The target was the large ribosomal subunit protein uL23 from Alphaproteobacteria.

Target sequence, whose residues carry no prefix: MKKLSAYDVIVSPVITEKATLVSEANQIIFNVAPRATKTEIKAAVEQLFKVKVTAVNTLVRKGKLKTFRGRRALQSDTKKAIVTLAEGQHIDISTGL

Starting antibody Fv, with heavy (H:) and light (L:) chains each numbered sequentially: VH: EVQLVQSGAEVKKPGASVKVSCKASGYSFTKGGFHWVRQAPGQGLEWIGGILVFFGYTFYRRKFQGRVTMTADTSTSTVYMELSSLRSEDTAVYYCAREGYETFGAFAYWGQGTLVTVSS VL: DVQVTQSPSSLSASVGDRVTITCRSSQSIDPNFPGNSLSWYLHKPGKAPQLLIYEISNRASGVPDRFSGSGSGTDFTLTISSLQPEDFATYYCQQSYGLSVTFGQGTKVEIK

Folding the sequences together gives this model.
């Protein structure tokens, strides 16, 4: 399989009250490409944010079958990654700007 | 192919603000960090800060924290740097620079520079 | 704060000379960690800086073979094996550590 670029691996940050609580444990949550491996996610975060990553945990939600104009199609899976940063490392993605 | 085109020279008085633009083309606007680097007369290169457009994530050298704001407009593929409370020592050529698609941490592409002169 | 010191501050050389510029960082650089890297640039008056070397030893696209980078830990070297007329410029090393970027003070290479 062809490798994804860092900007294809990391889709968006997750910014919620729960994500804020996780940041106190030196963790940050991203929506990631469903095909991205933990190794690719670690590399992507380190390349983009210039931080050290010590752990990656992923959650996958299975796609649902949908009908569009009389045709059946399976929606793609979604994946979130909980990324743990090394002590003293931070990514401060603010809620607005 | 990849191009960064900056706005023209500016003359400002002490205490004013300046906003320099940098229009990007040649590959996806959001893929690649943008940075601002300046050079005062007779001095070396000085990094000011950067922006990851895709995430809306800005990071500034401590020296400039509180005086600099970096923003992006995806509809025009343009990044901006605004520097406030200008002093004579802020007289410099200001460059926008961009990380290469696969050269994270290194500035593969540079704008032509914008001279900002701060004089009374 | 990472500090980066270049040596020498300036030098005079002739076309064909071998030129060596050193860069010392206050923070050790792990070449296997993408967020911690060292790069070299060429800068001529009136022109934008040009990336020469990224990640210690990789030549940027279009950069001639006469430019090479090496080093490890805190000590790094840019070598120009045979100086050409277009190589008279100021050279900068640059370290990235996390999101922080630091340039060396520059090394001016002048015609003897």
């Amino acid at each position: 399989m062809k490798k994804l670029s860092a900007y294809d691996v990391i889709v968006s940050p997750v910014i919620t009250e729960k994500a804020t609580l996780v940041s106190e444990a030196n963790q940050i949550i991203f929506n990631v490409a469903p095909r991205a491996t933990k190794t690719e996610i670690k590399a992507a975060v380190e390349q983009l944010f210039k931080v050290k990553v010590t752990a990656v945990n992923t959650l996958v939600r299975k796609g649902k079958l949908k009908t569009f104009r009389g045709r059946r199609a399976l929606q793609s899976d979604t994946k979130k990654a909980i990324v743990t940063l090394a002590e003293g490392q931070h990514i401060d993605i603010s809620t607005g700007l | 192919e990849v191009q960064l085109v900056q706005s023209g020279a500016e003359v400002k008085k002490p205490g004013a603000s300046v906003k320099v633009s940098c229009k990007a083309s040649g590959y996806s606007f959001t893929k690649g960090g943008f940075h601002w680097v300046r050079q005062a007369p007779g001095q070396g290169l000085e990094w000011i800060g950067g922006i990851l457009v895709f995430f809306g994530y800005t990071f500034y050298r401590r020296k400039f924290q509180g005086r600099v704001t970096m923003t992006a407009d995806t509809s025009t593929s343009t990044v901006y740097m605004e520097l406030s409370s200008l002093r004579s020592e802020d007289t410099a050529v200001y460059y926008c620079a961009r990380e290469g698609y696969e050269t994270f941490g290194a500035f593969a592409y540079w704008g032509q520079g914008t001279l900002v002169t701060v004089s009374s | 704060d990472v500090q980066v010191t270049q040596s020498p501050s300036s030098l005079s050389a002739s076309v064909g000379d071998r030129v060596t510029i050193t860069c010392r960082s206050s923070q050790s650089i792990d070449p296997n960690f993408p967020g911690n890297s060292l790069s070299w640039y060429l800068h001529k008056p009136g022109k934008a800086p040009q990336l020469l070397i990224y990640e210690i030893s990789n030549r940027a696209s279009g950069v001639p073979d006469r430019f090479s980078g090496s080093g490890s830990g805190t000590d790094f070297t840019l070598t120009i094996s045979s100086l050409q007329p277009e190589d008279f410029a100021t050279y900068y090393c640059q370290q990235s550590y996390g999101l922080s970027v630091t340039f060396g003070q520059g090394t001016k290479v002048e015609i003897k």

All structures were predicted, and every effect on binding was computed from them rather than measured.

## Round 1: H:Lys31 and L:Gly35

The H:Lys31Arg + L:Gly35Ser variant roughly kept the predicted binding strength of the starting design. Arginine preserved the lysine's contact with Tyr7 and added a salt bridge to Asp8, while serine rested against Lys50, which glycine had only grazed. The added contacts brought no evident benefit, and neither edit was retained.

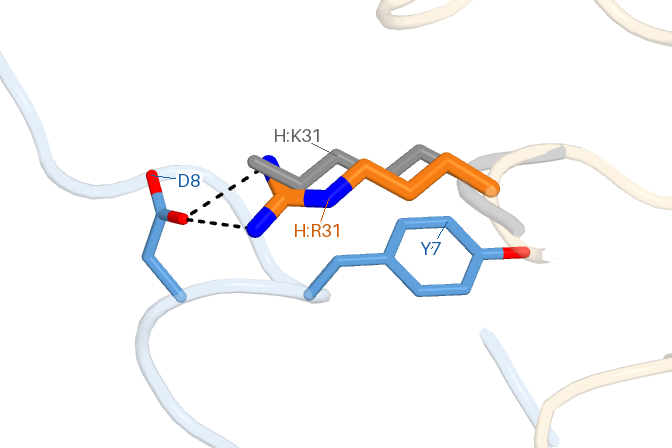
H:Lys31Arg, with the old side chain in gray, the new one in orange, and target Tyr7 and Asp8 in blue. Dashes in these pictures mark polar contacts in a single prediction; the text goes by what most predictions agree on, which may be fewer bonds.

## Round 2: L:Gly98

The L:Gly98Asp variant was expected to bind about as tightly as the starting design. The backbone hydrogen bond from this CDR-L3 position to Lys50 survived, and aspartate added a hydrogen bond to Gln89. That bond may only have repaid the cost of displacing water, and glycine stayed.

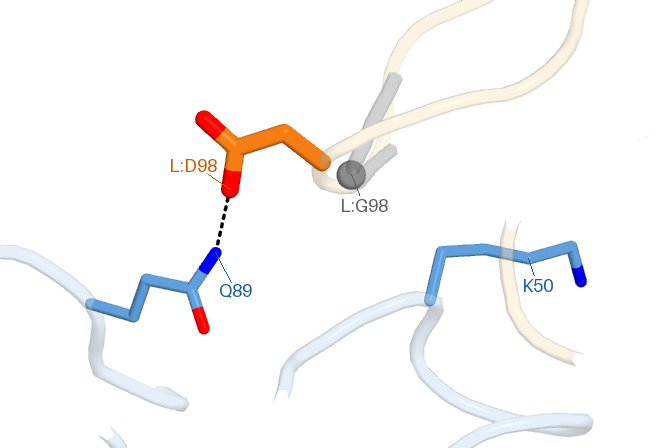
L:Gly98Asp with target Lys50 and Gln89.

## Round 3: H:Phe54

With H:Phe54Gln, predicted binding came out stronger than for the starting design. The CDR-H2 phenylalanine had lain against Tyr7 and Val11, whereas glutamine hydrogen-bonded to the backbone of Tyr7, Ile10 and Val11. An amide apparently suited this accessible main chain better than a ring did. Although the salt bridge from H:Glu99 to Lys50 was lost, the edit was carried forward.

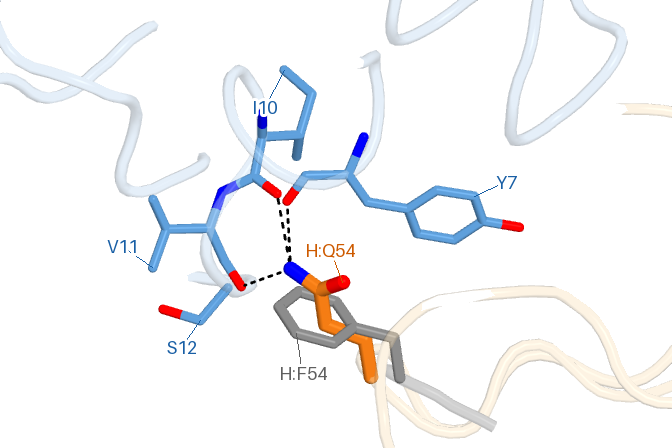
H:Phe54Gln with target Tyr7, Ile10, Val11 and Ser12.

## Round 4: H:Leu52 and L:Leu99

The binder with H:Leu52Val + L:Leu99Tyr was predicted to bind less avidly than the best design so far. In CDR-H2, the shorter valine gave up leucine's contacts with Tyr7, Leu48 and Phe49. In CDR-L3, tyrosine still touched Lys50 and also reached Leu48, hydrogen-bonding to its backbone. Lost hydrophobic packing was a plausible cause, though the edits were not tested separately. Both were dropped.

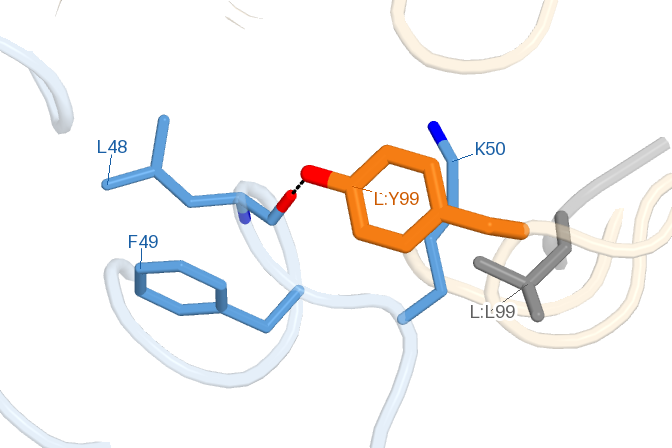
L:Leu99Tyr with target Leu48, Phe49 and Lys50.

## Round 5: L:Gly35

The modelled interaction of the L:Gly35Ser variant about matched that of the best design so far in strength. This CDR-L1 glycine had no lasting contact, and serine merely brushed Glu46, Gln47 and Lys50. Elsewhere, H:Tyr101 lost its hydrogen bond to Ser5, and L:Phe33 its contact with Lys52. The edit was set aside.

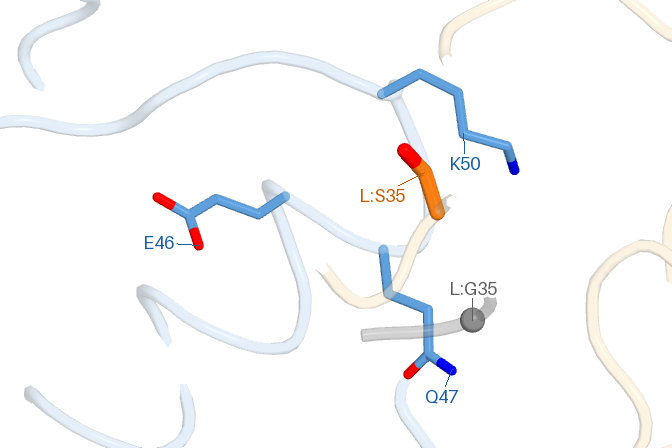
L:Gly35Ser with target Glu46, Gln47 and Lys50.

## Round 6: H:Phe55

The H:Phe55Lys variant was expected to bind far more weakly than the best design so far. The CDR-H2 ring had covered Tyr7, Ile10, Ser12, Leu48 and Phe49, but with lysine the binder could not be placed reliably. This largely nonpolar patch probably could not accommodate a charge in place of the ring, and phenylalanine remained.

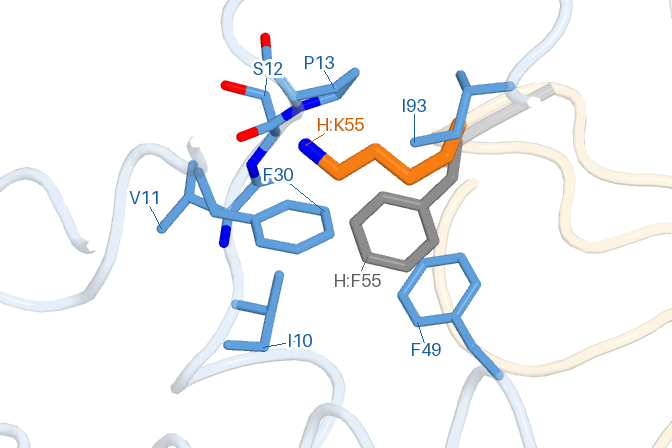
H:Phe55Lys laid onto the earlier design's pose, with target residues including Ile10, Ser12 and Phe49.

## Round 7: H:Gln54

With H:Gln54Val, computed binding came out weaker than for the best design so far. Valine's side chain could not reproduce glutamine's hydrogen bonds to the target backbone and only skimmed Val11 and Pro13. Glutamine was kept, and its advantage over both valine and phenylalanine suggested that hydrogen bonding mattered more here than nonpolar bulk.

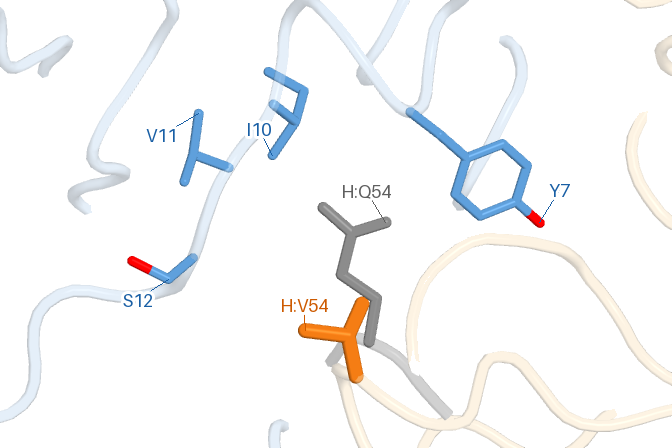
H:Gln54Val with target Tyr7, Ile10, Val11 and Ser12.

## Round 8: H:Phe104

The binder with H:Phe104Leu was predicted to bind about as avidly as the best design so far. Leucine met Tyr7 and Gln47 as phenylalanine had, and H:Glu99 gained a hydrogen bond to Tyr7. An aromatic ring therefore seemed dispensable at this CDR-H3 position, but the edit was not adopted.

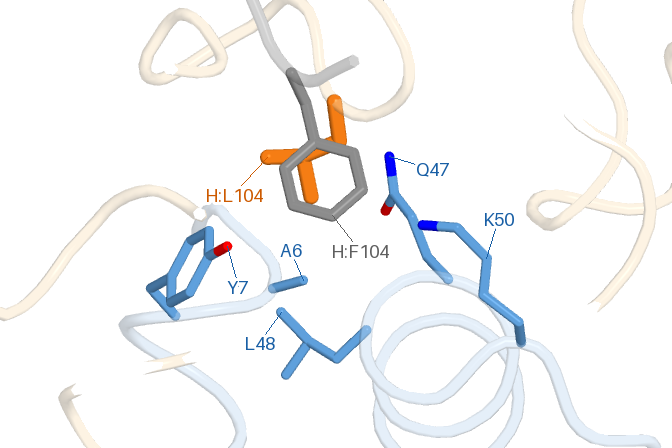
H:Phe104Leu with target residues including Tyr7 and Gln47.

## Round 9: H:Leu52 and H:Phe104

The interaction made by the H:Leu52Arg + H:Phe104Asp variant lost a great deal of predicted strength against the best design so far. Both original side chains had leaned on Tyr7 and its surroundings, and the variant had no dependable binding mode. Charges were probably costly to bury there, although the loss could not be assigned to either edit. Both were discarded.

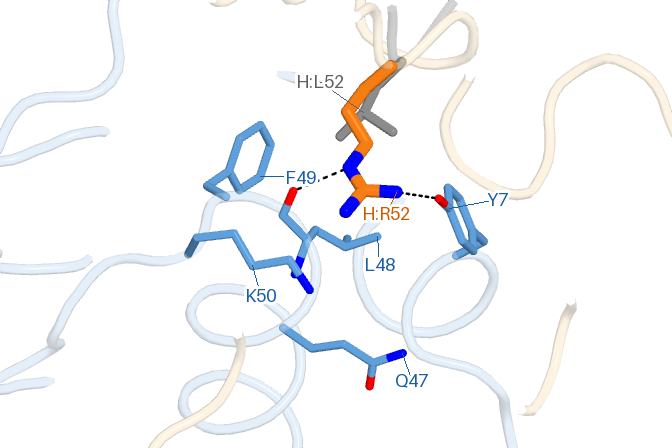
H:Leu52Arg with target residues including Tyr7, Leu48 and Phe49.

## Round 10: H:Leu52 and L:Phe33

The H:Leu52Tyr + L:Phe33Trp variant was expected to bind more weakly than the best design so far. Tyrosine traded leucine's packing for a hydrogen bond to the Leu48 backbone. In CDR-L1, tryptophan kept the Lys52 contact, spread onto Lys50 and Val51, and hydrogen-bonded to the Val51 backbone. Among other shifts, L:Leu99 parted from Lys50. The gains perhaps failed to offset the lost leucine packing, and neither edit was kept.

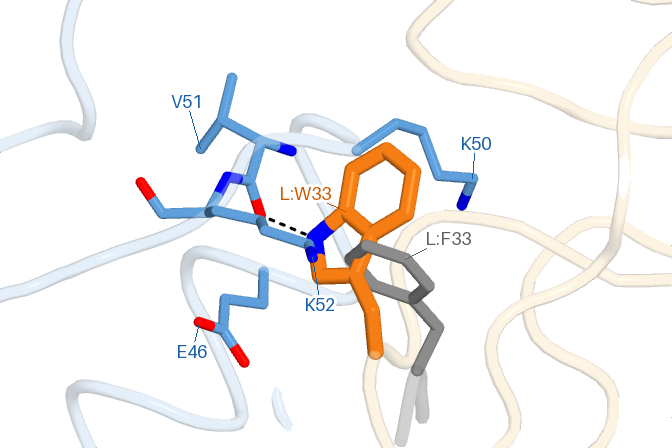
L:Phe33Trp with target Glu46, Lys50, Val51 and Lys52.

## Round 11: H:Leu52

With H:Leu52Asp, predicted binding came out far weaker than for the best design so far. No trustworthy arrangement of the complex emerged. Leucine was retained, and this lone edit supported the inference that the surface formed by Tyr7, Leu48 and Phe49 needed a nonpolar partner.

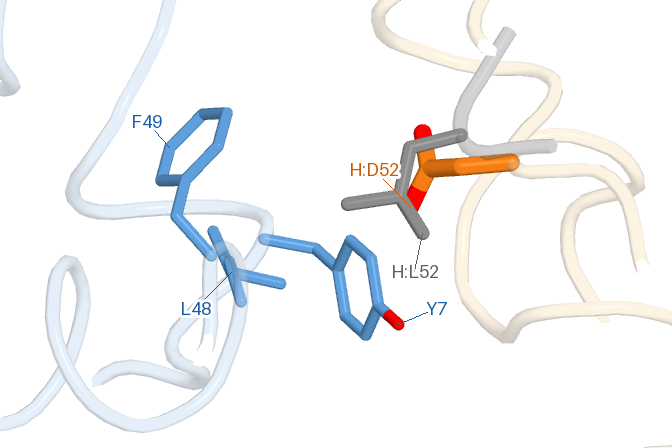
H:Leu52Asp with target Tyr7, Leu48 and Phe49.

## Round 12: H:Phe55 and H:Glu102

The binder with H:Phe55Ile + H:Glu102Phe was predicted to bind far less avidly than the best design so far. Its position on the target was uncertain. Because H:Glu102 in CDR-H3 had made no persistent contact, loss of the broad H:Phe55 ring was the likelier cause, though an unproven one. The pair was rejected.

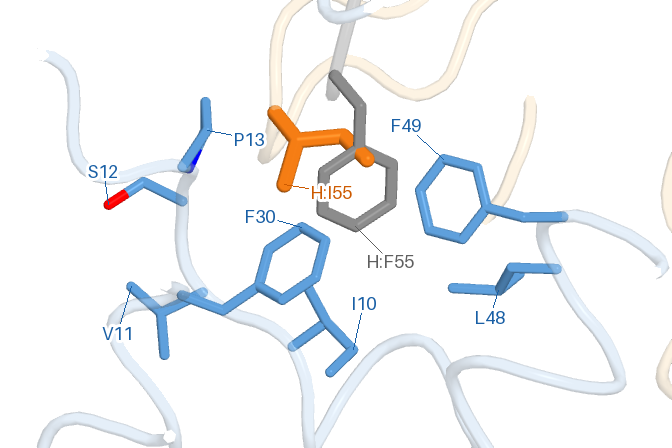
H:Phe55Ile with target residues including Ile10, Leu48 and Phe49.

## Round 13: H:Gly33

The interaction made by the H:Gly33Ile variant gained greatly in predicted strength over the best design so far. The CDR-H1 glycine had offered Tyr7 a backbone hydrogen bond. Isoleucine instead nestled against Tyr7 and Leu48, presumably filling vacant hydrophobic space.

Neighboring contacts shifted as well. H:Glu99 regained its salt bridge to Lys50, H:Phe55 exchanged Leu48 for Val11, H:Tyr101 traded a bond to Asp8 for contact with Tyr7, and H:Gln54 lost its bond to Val11. The edit was carried forward.

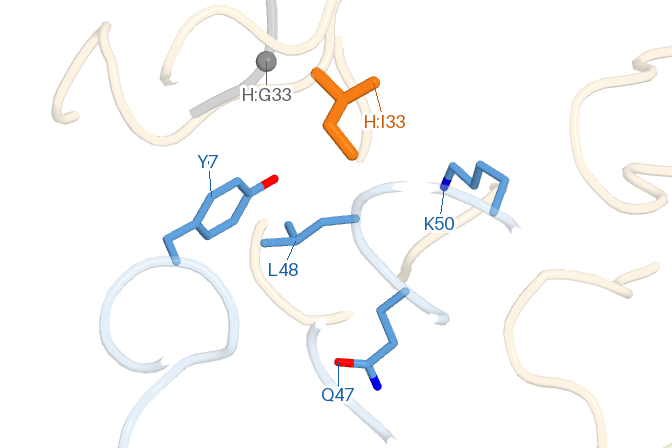
H:Gly33Ile with target Tyr7, Gln47, Leu48 and Lys50.

## Round 14: L:Gly35 and L:Leu99

The L:Gly35Ser + L:Leu99Lys variant was expected to bind more tightly than the best design so far. Where glycine had scarcely reached Glu46, serine hydrogen-bonded to its backbone and lay against Lys50. Lysine preserved leucine's contact with Lys50 and added a hydrogen bond to the His90 backbone, while H:Phe59 also closed on Lys50.

Both edits were carried forward. Serine alone had been neutral in round 5, but the heavy chain had since changed, so the gain could not be credited to lysine alone.

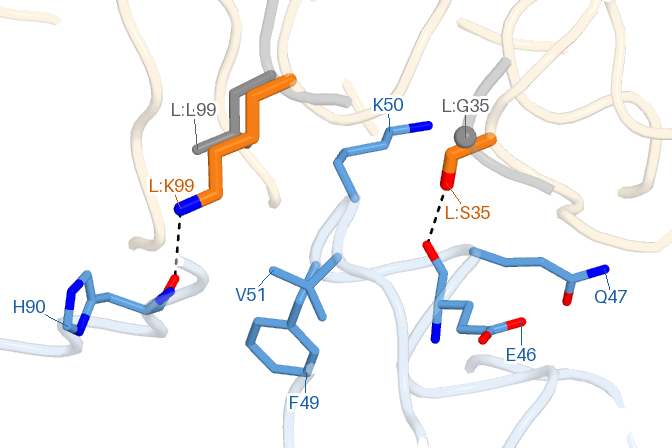
L:Gly35Ser + L:Leu99Lys with target residues including Glu46, Lys50 and His90.

## Round 15: L:Gly98

With L:Gly98Glu, computed binding came out about equal to that of the best design so far. A glancing contact with Lys50 gave way to a hydrogen bond with Gln89. As with aspartate, reaching Gln89 seemed to add little, and glycine stayed.

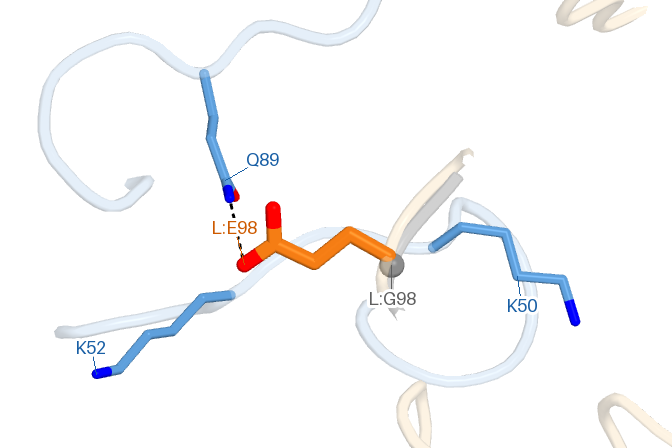
L:Gly98Glu with target Lys50, Lys52 and Gln89.

## Round 16: H:Glu99

The binder with H:Glu99Gln was predicted to bind less avidly than the best design so far. The salt bridge from CDR-H3 to Lys50 became an ordinary hydrogen bond, and H:Tyr57 lost contact with Asp92. Since glutamate and glutamine are close in shape, the missing charge was the probable cause. Glutamate was kept.

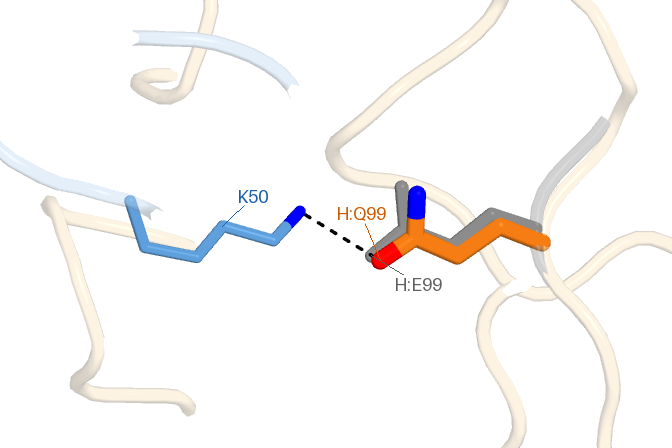
H:Glu99Gln with target Lys50.

## What the predictions favored

The best design overall carried H:Gly33Ile + H:Phe54Gln + L:Gly35Ser + L:Leu99Lys. It was predicted to bind far more strongly than the starting design, through a confidently modelled interface.

Final sequence: VH: EVQLVQSGAEVKKPGASVKVSCKASGYSFTKGIFHWVRQAPGQGLEWIGGILVQFGYTFYRRKFQGRVTMTADTSTSTVYMELSSLRSEDTAVYYCAREGYETFGAFAYWGQGTLVTVSS VL: DVQVTQSPSSLSASVGDRVTITCRSSQSIDPNFPSNSLSWYLHKPGKAPQLLIYEISNRASGVPDRFSGSGSGTDFTLTISSLQPEDFATYYCQQSYGKSVTFGQGTKVEIK

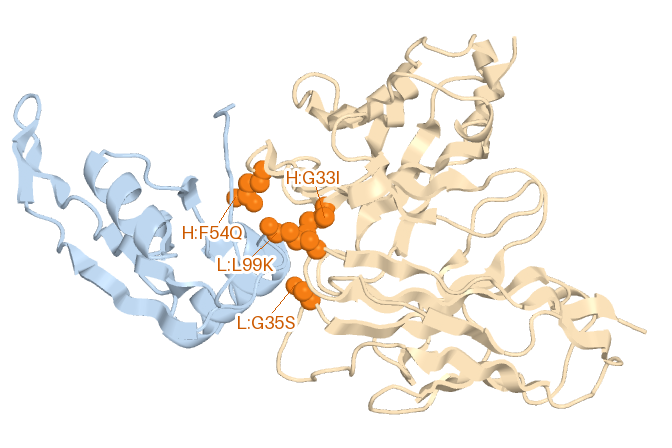
The whole final complex, with the target in pale blue, the binder in pale orange, and side chains that differ from the start as orange spheres.

The predictions favored hydrophobic cover for the target's Tyr7, Leu48 and Phe49 patch, supplied by H:Ile33, H:Leu52 and H:Phe104, with leucine also tolerated at the last position. Alongside, H:Phe55 spanned Ile10 to Pro13 and Phe49, and the untested H:Tyr57 reached Ile91 to Ile93.

Around this core, they favored polar side chains that bonded to the target backbone, namely H:Gln54 and the pair L:Ser35 and L:Lys99, together with the negative charge of H:Glu99 opposite Lys50. Acidic replacements for L:Gly98 offered no advantage. The changes to avoid were putting charges in the hydrophobic core, making H:Gln54 nonpolar and neutralizing H:Glu99. Every variant that replaced H:Leu52 or H:Phe55, alone or with another edit, was predicted to bind more weakly.